Interviewer: The target is single-stranded DNA-binding protein: MSVNKVILLGHVGKDTDVKCFDNGSSVASFSLATTEKGYTAQNGTQIPDRTEWHNIVCWKGLSKVAEQFVKKGTQIYIEGKIRTRSYDDQNGVKRYVVEVYADKLELLGKRDSDNQQSNQPPAYNAPSSDDMPADDLLF

The starting binder is: GLFEEAMRLVGKAEKYEYDRYEAERAAERARRTGDERRFREIVRIFREADREKSALAFRYAMHELEEFAALAD

Backbone model:
Amino acid sequence: MSVNKVILLGHVGKDTDVKCFDNGSSVASFSLATTEKGYTAQNGTQIPDRTEWHNIVCWKGLSKVAEQFVKKGTQIYIEGKIRTRSYDDQNGVKRYVVEVYADKLELLGKRDSDNQQSNQPPAYNAPSSDDMPADDLLF
Amino acid sequence: GLFEEAMRLVGKAEKYEYDRYEAERAAERARRTGDERRFREIVRIFREADREKSALAFRYAMHELEEFAALAD
Repeated sequence: MSVNKVILLGHVGKDTDVKCFDNGSSVASFSLATTEKGYTAQNGTQIPDRTEWHNIVCWKGLSKVAEQFVKKGTQIYIEGKIRTRSYDDQNGVKRYVVEVYADKLELLGKRDSDNQQSNQPPAYNAPSSDDMPADDLLF
Repeated sequence: GLFEEAMRLVGKAEKYEYDRYEAERAAERARRTGDERRFREIVRIFREADREKSALAFRYAMHELEEFAALAD
């Protein structure tokens, strides 16, 4: 028994590439950036942010979602599996391709667009409802 | 025939960032399923991808072929 599971939360690097076929099926791909925050090491050294790029492939139904909603800069949650392959390029150089086949996409960073309190009420004494923003606007 | 056309199309795999040997093996396994109707539909997808010279379309065609070929065993 084995597990091949990838979970990513990041930002899309450029607009989604999509191909639609005569039979109505489709495929989409995009790049996704994930960033590890920098920190101060034990010796005082500042360690910078580190960004990793992922190639995301969406098949069929998920490709339609990607086409419609995934644009450069979109914050997105991805579940999928990793696939690696190699080939020789036209110059005879061996290349490796690492792709994430998406099983699930969720658009993130949604705001409460109902204008309830998108302003910052400065000294609002609401019942202690939440110091945490509610995850309430669904797509 | 259908298989000869399939082998011609997957033989272009390296132009589309895909290993030619694995693509050809997948086509051979797909033939062994005996499901000629589905094989024909997959070849049609390859034809479309090659006509458009689209790496992403070829990638989808290979995905469909590999999923189908997996049924051979």

Designer: All structures and binding effects here are computed, not measured.

Interviewer: Glu14Gln+Glu48Ala in the binder would impair recognition of the target. True?

Designer: True, predicted recognition is impaired. On helix 1, Gln14 replaces a like-charge pairing with target Asp88 by a hydrogen bond to its backbone. But on helix 3, Ala48 gives up glutamate's packing against target Phe21 and Asp22 and its hydrogen bond to the latter's backbone. That loss may outweigh the gain.

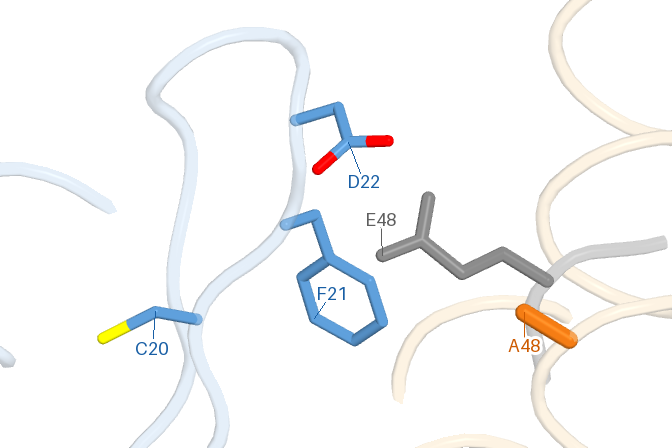
Glu48Ala near target Cys20, Phe21 and Asp22, with the old side chain gray, the new orange and the target blue. The close-ups each come from a single predicted structure, whose polar contacts are dashed; the description keeps to bonds found in a majority of the models.

Interviewer: How does Arg51Phe+Ser54Thr compare with the incumbent in affinity?

Designer: It is predicted to fall far short of the starting design. Arg51 forms a salt bridge with target Asp22, and loop residue Ser54 rests against target Lys19. The mutant cannot be placed reliably, so neither mutation can be singled out.

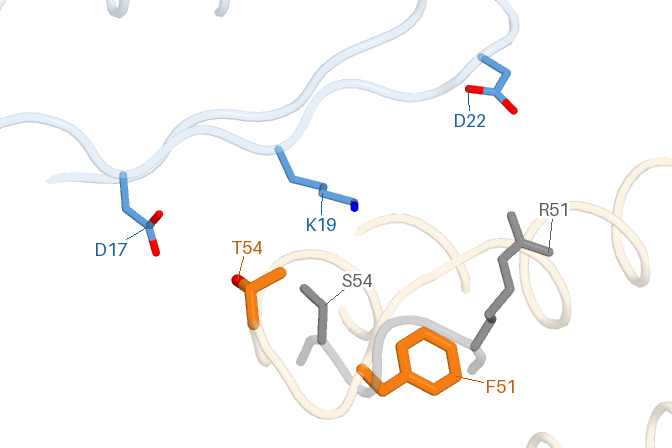
Arg51Phe+Ser54Thr near target Asp17, Lys19 and Asp22.

Interviewer: Should Glu14Arg+Glu17His+Ile45Phe go into affinity maturation?

Designer: Yes; it boosts predicted binding and becomes the incumbent. Arg14 lies against target Asp88 and Asp89, where glutamate brought a like charge. His17 preserves the backbone hydrogen bond to target Arg85 and the contact with Tyr87. Phe45 extends isoleucine's contact with target Phe21 to Asn23 and Ser25. Both charge matching and broader packing may help.

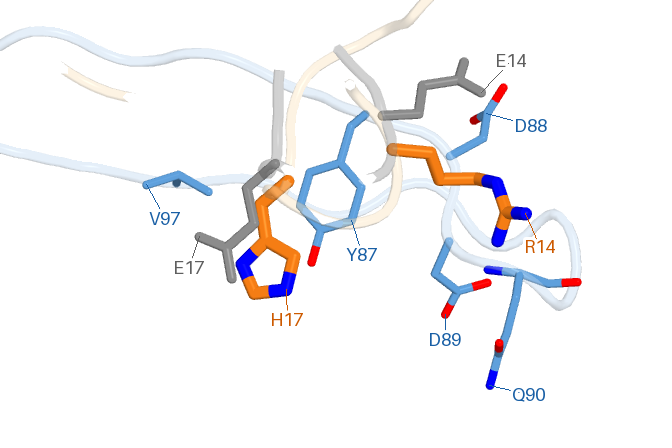
Glu14Arg+Glu17His near target Tyr87, Asp88 and Asp89.

Interviewer: Arg14Met+Phe45Glu+Glu52Asn would impair recognition. True?

Designer: True, severely so in the prediction, with no credible bound arrangement. It removes the positive charge beside target Asp88, the ring against target Phe21, and Glu52's salt bridge to target Lys19. Any of these could matter.

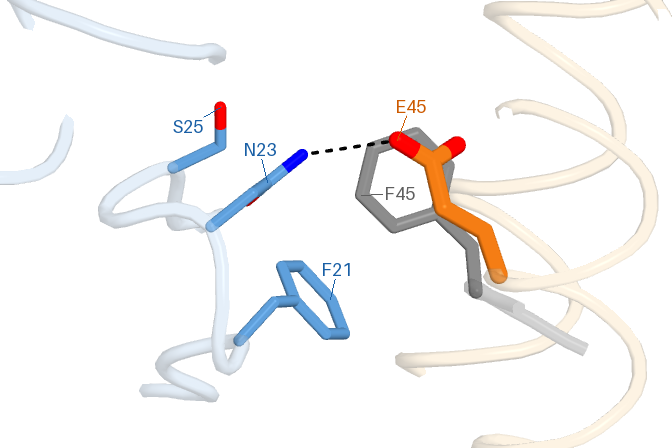
Phe45Glu near target Phe21, Asn23 and Ser25.

Interviewer: How does Ala57Gly+Arg59Phe+Glu64Lys compare with the incumbent?

Designer: Its predicted affinity falls short. On helix 4, Gly57 loses most of alanine's contact with target Lys19 and Phe21. Phe59 trades a salt bridge to target Glu99 for added packing against Val57 and Tyr101. Lys64 loses a faint contact with target Lys60. Their separate effects are unresolved.

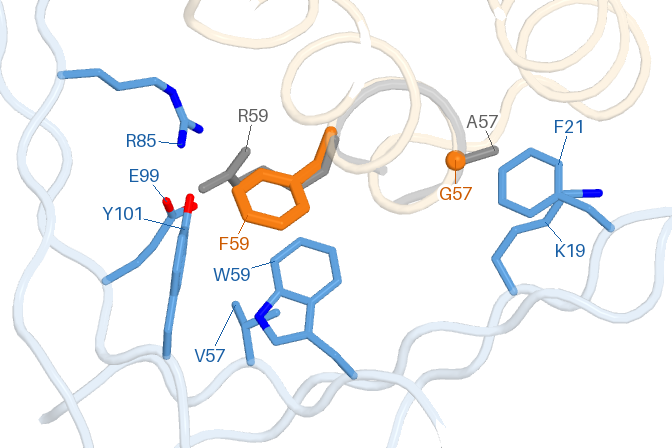
Ala57Gly+Arg59Phe near target Lys19, Phe21, Trp59 and Glu99.

Interviewer: Should Phe45Trp+Arg59Tyr+His63Phe go forward?

Designer: No; it greatly undermines predicted binding. Phe45 sits against target Phe21, while Arg59 and His63 share target Trp59. Bulkier rings might crowd these surfaces, but without a dependable pose that is conjecture.

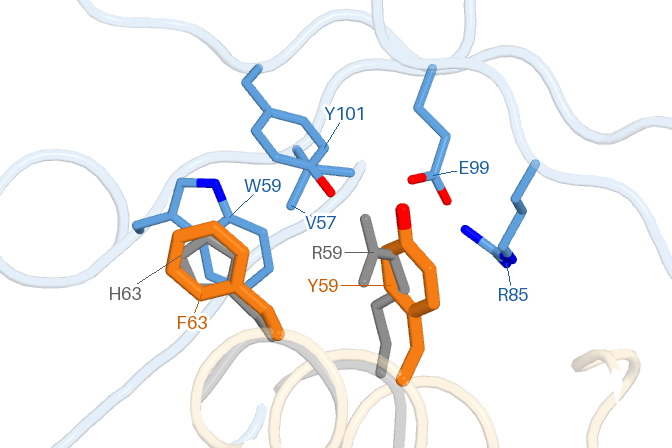
Arg59Tyr+His63Phe laid onto the earlier design's pose, near target Trp59, Glu99 and Tyr101.

Interviewer: Glu64Asp would impair recognition. True?

Designer: True, modelled recognition suffers. Glu64 only grazes target Lys60, and Asp64 makes no lasting contact. The charge is unchanged, so the shorter reach is the likely cause.

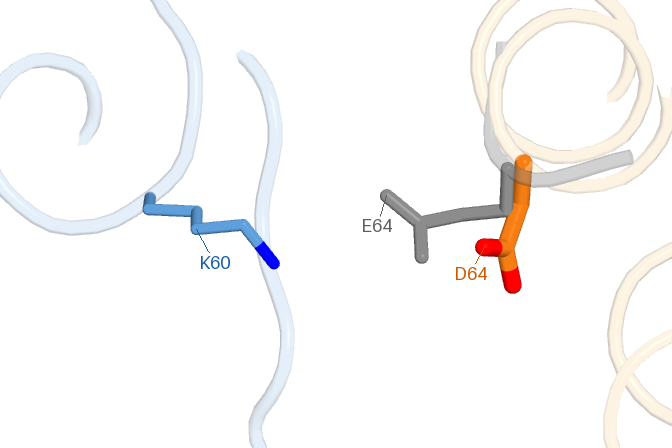
Glu64Asp near target Lys60.

Interviewer: Where does Phe45Gln+Arg59Val stand against the incumbent?

Designer: Far below it in predicted affinity. The mutant gives up both the ring against target Phe21 and the long side chain reaching target Trp59 and Glu99. No convincing complex emerges to show which matters more.

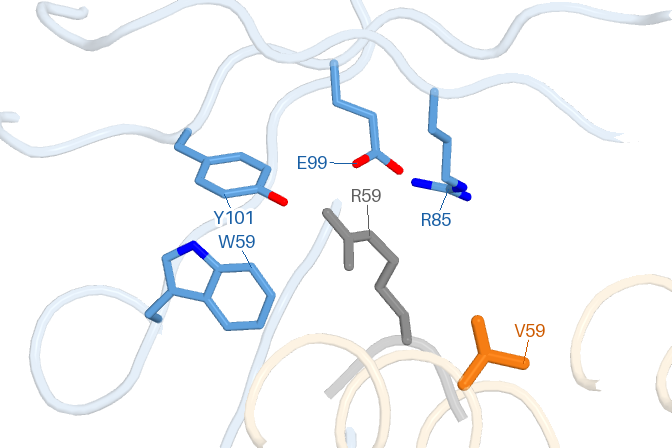
Arg59Val laid onto the earlier design's pose, near target Trp59, Arg85 and Glu99.

Interviewer: Should Arg44Asn+Ala55His go into the maturation round?

Designer: Yes; predicted binding improves, and both mutations carry forward. Neither position touches the target steadily, before or after. Binder Glu48 gains packing against target Lys19, but the contacts do not really explain the improvement.

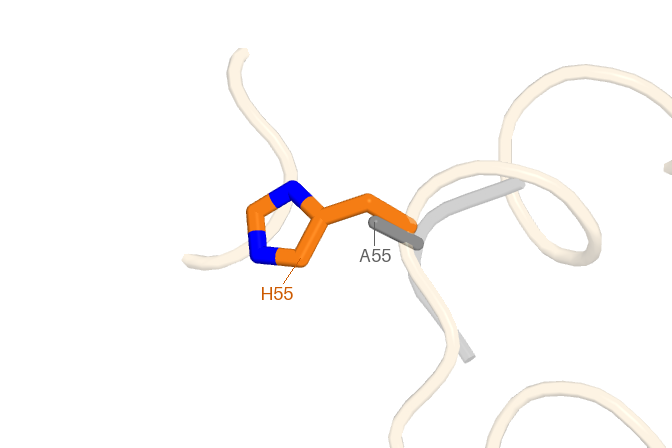
Ala55His, with no target residue close enough to draw.

Interviewer: Arg59Leu would impair recognition. True?

Designer: Not true; predicted recognition improves, making this the incumbent. Arginine pairs with target Glu99 but also sits near the target's positive Arg85. Leucine forgoes the salt bridge, keeps contact with target Trp59 and adds Val57. Hydrophobic packing without the repulsion seems the better bargain. Binder Arg14 also gains contact with target Gln90.

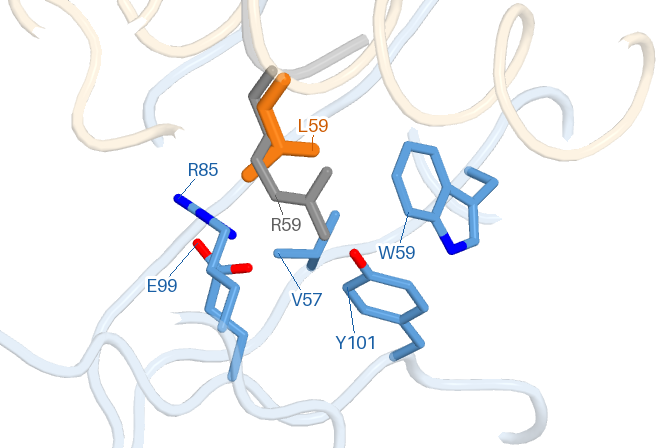
Arg59Leu near target Val57, Trp59, Arg85 and Glu99.

Interviewer: How does Tyr18Val+His63Tyr compare in affinity?

Designer: It is predicted to fall far short. Loop residue Tyr18 packs against and hydrogen-bonds to target Arg85, which valine merely brushes. Tyr63 keeps histidine's contact with target Trp59 but loses Tyr101, and binder Tyr60 loses its hydrogen bond to target Ser25. A new backbone bond between binder Asp19 and target Ser86 apparently cannot compensate.

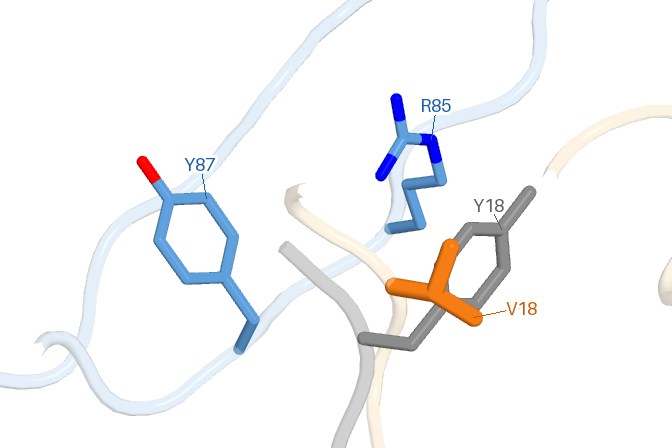
Tyr18Val near target Arg85 and Tyr87.

Interviewer: Should Glu48Lys go forward?

Designer: No; it undermines predicted binding. Although Glu48 lies near the target's acidic Asp22, it hydrogen-bonds to that residue's backbone and forms a salt bridge with target Lys19. Lysine retains only the packing against target Phe21. Binder Glu52 and Ala57 also lose packing against target Lys19, suggesting that the new positive charge repels it.

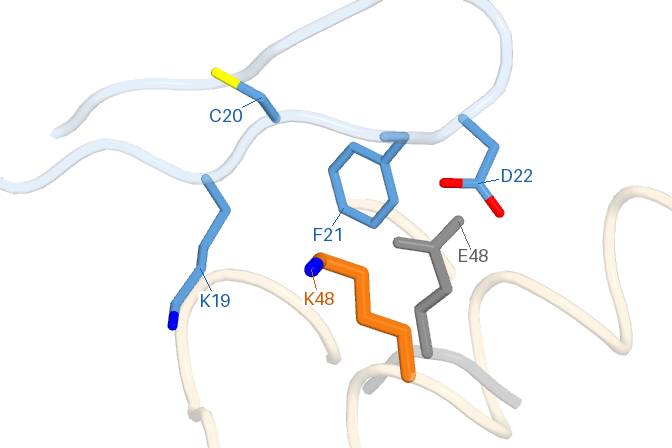
Glu48Lys near target Lys19, Phe21 and Asp22.

Interviewer: Tyr60Asn would impair recognition. True?

Designer: True; the predicted loss is large, leaving no trustworthy pose. Tyr60 spans target Phe21, Ser25, Val27, Trp59 and Lys60, and hydrogen-bonds to that serine. Small, polar asparagine probably cannot fill the same space.

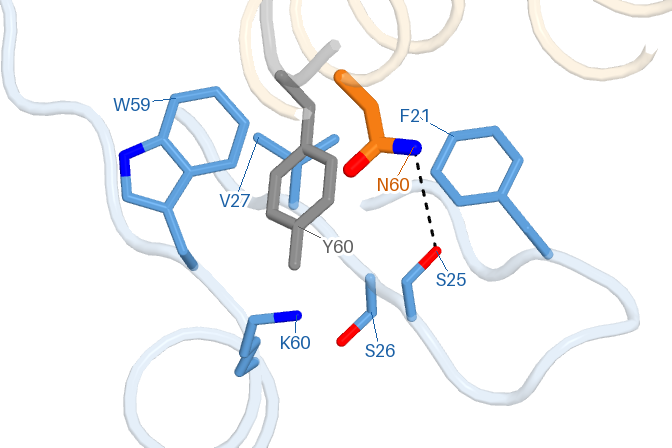
Tyr60Asn near target Phe21, Ser25, Val27 and Trp59.

Interviewer: How does Leu56Tyr+His63Met+Glu66Tyr measure up to the incumbent?

Designer: Its computed affinity is much lower, and its placement uncertain. Leu56 nestles against the target's strands at Asp17, Val18, Lys19, Val27 and Ala28, where tyrosine may be too large. However, His63's ring against target Trp59 and Tyr101 goes too, as does Glu66, which skims target Arg83.

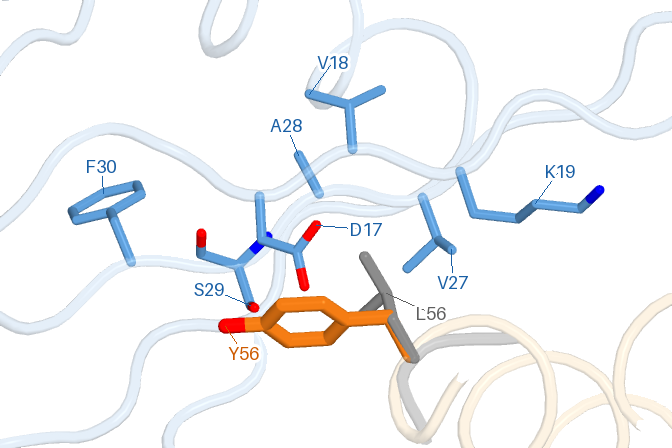
Leu56Tyr laid onto the earlier design's pose, near target Val18, Lys19 and Val27.

Interviewer: Should Arg14Gln+Arg51Lys go into maturation?

Designer: Optional; predicted binding is about the same, so the incumbent stays. Gln14 packs less widely than arginine but hydrogen-bonds to the backbones of target Asp88 and Asp89. Lys51 loses the salt bridge to target Asp22. Either both effects are small or they cancel.

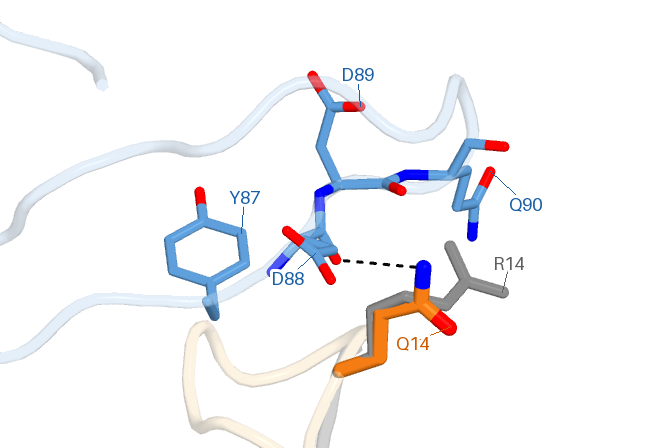
Arg14Gln near target Asp88, Asp89 and Gln90.

Interviewer: Tyr18Val+Glu48Gln+His63Arg would impair recognition. True?

Designer: True, predicted recognition drops sharply. Val18 again loses the hold on target Arg85, and Arg63 loses target Tyr101. Gln48 bonds to the backbone of target Cys20 but gives up Lys19 and Asp22. Both Val18 mutants also replace His63, so valine cannot take sole blame.

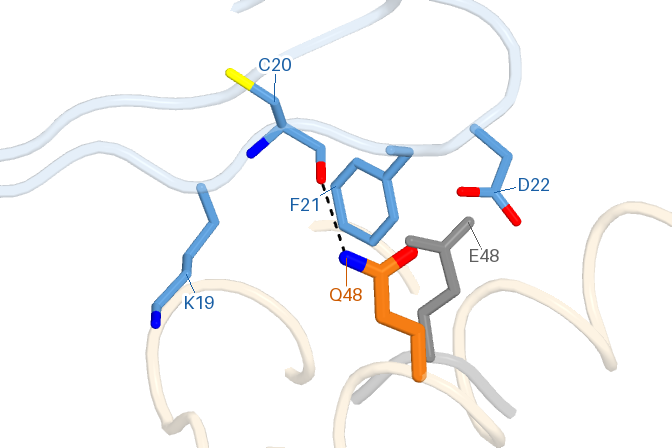
Glu48Gln near target Lys19, Cys20, Phe21 and Asp22.

Interviewer: How does Arg14Glu+Tyr18Phe+Glu66Arg compare with the incumbent?

Designer: It matches closely in predicted affinity and is not carried forward. Glu14 exchanges arginine's packing for a like charge near target Asp88, and Arg66 loses a marginal contact with target Arg83. Phe18 still lies against target Arg85 without the hydrogen bond, suggesting the ring may suffice, though binder Asp19's new backbone bond to target Ser86 could mask a loss.

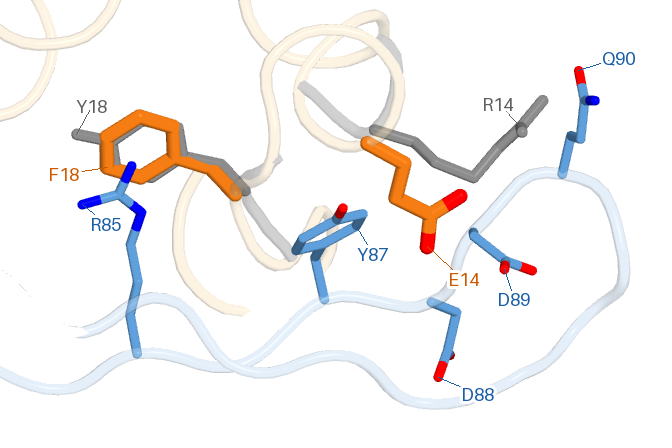
Arg14Glu+Tyr18Phe near target Arg85, Tyr87 and Asp88.

Interviewer: Which design is best overall?

Designer: The one carrying Glu14Arg+Glu17His+Arg44Asn+Ile45Phe+Ala55His+Arg59Leu, predicted to bind far better than the start: GLFEEAMRLVGKARKYHYDRYEAERAAERARRTGDERRFREIVNFFREADREKSHLAFLYAMHELEEFAALAD

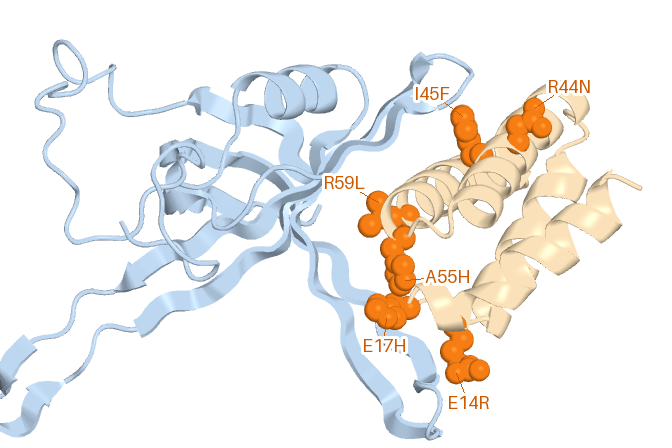
The final complex, with the target pale blue, the binder pale orange and the changed side chains as orange spheres.

Interviewer: What does this target want from a binder?

Designer: The predictions favor hydrophobic packing from helix 4 onto the target's strands, flanked by acids that reach its lysines. Single mutations give the clearest support: tyrosine at binder position 60, leucine at 59 against target Val57 and Trp59, and glutamates at 48 and 64 for target Lys19 and Lys60.

Combined mutations suggest, less firmly, keeping the binder's Phe45, Leu56, Ala57 and His63, plus an aromatic ring at 18 against target Arg85. Position 14 appears tolerant. The predictions disfavor a small polar residue at 60, a positive charge at 48, a shorter acid at 64, and several bulky replacements at once across the packed face.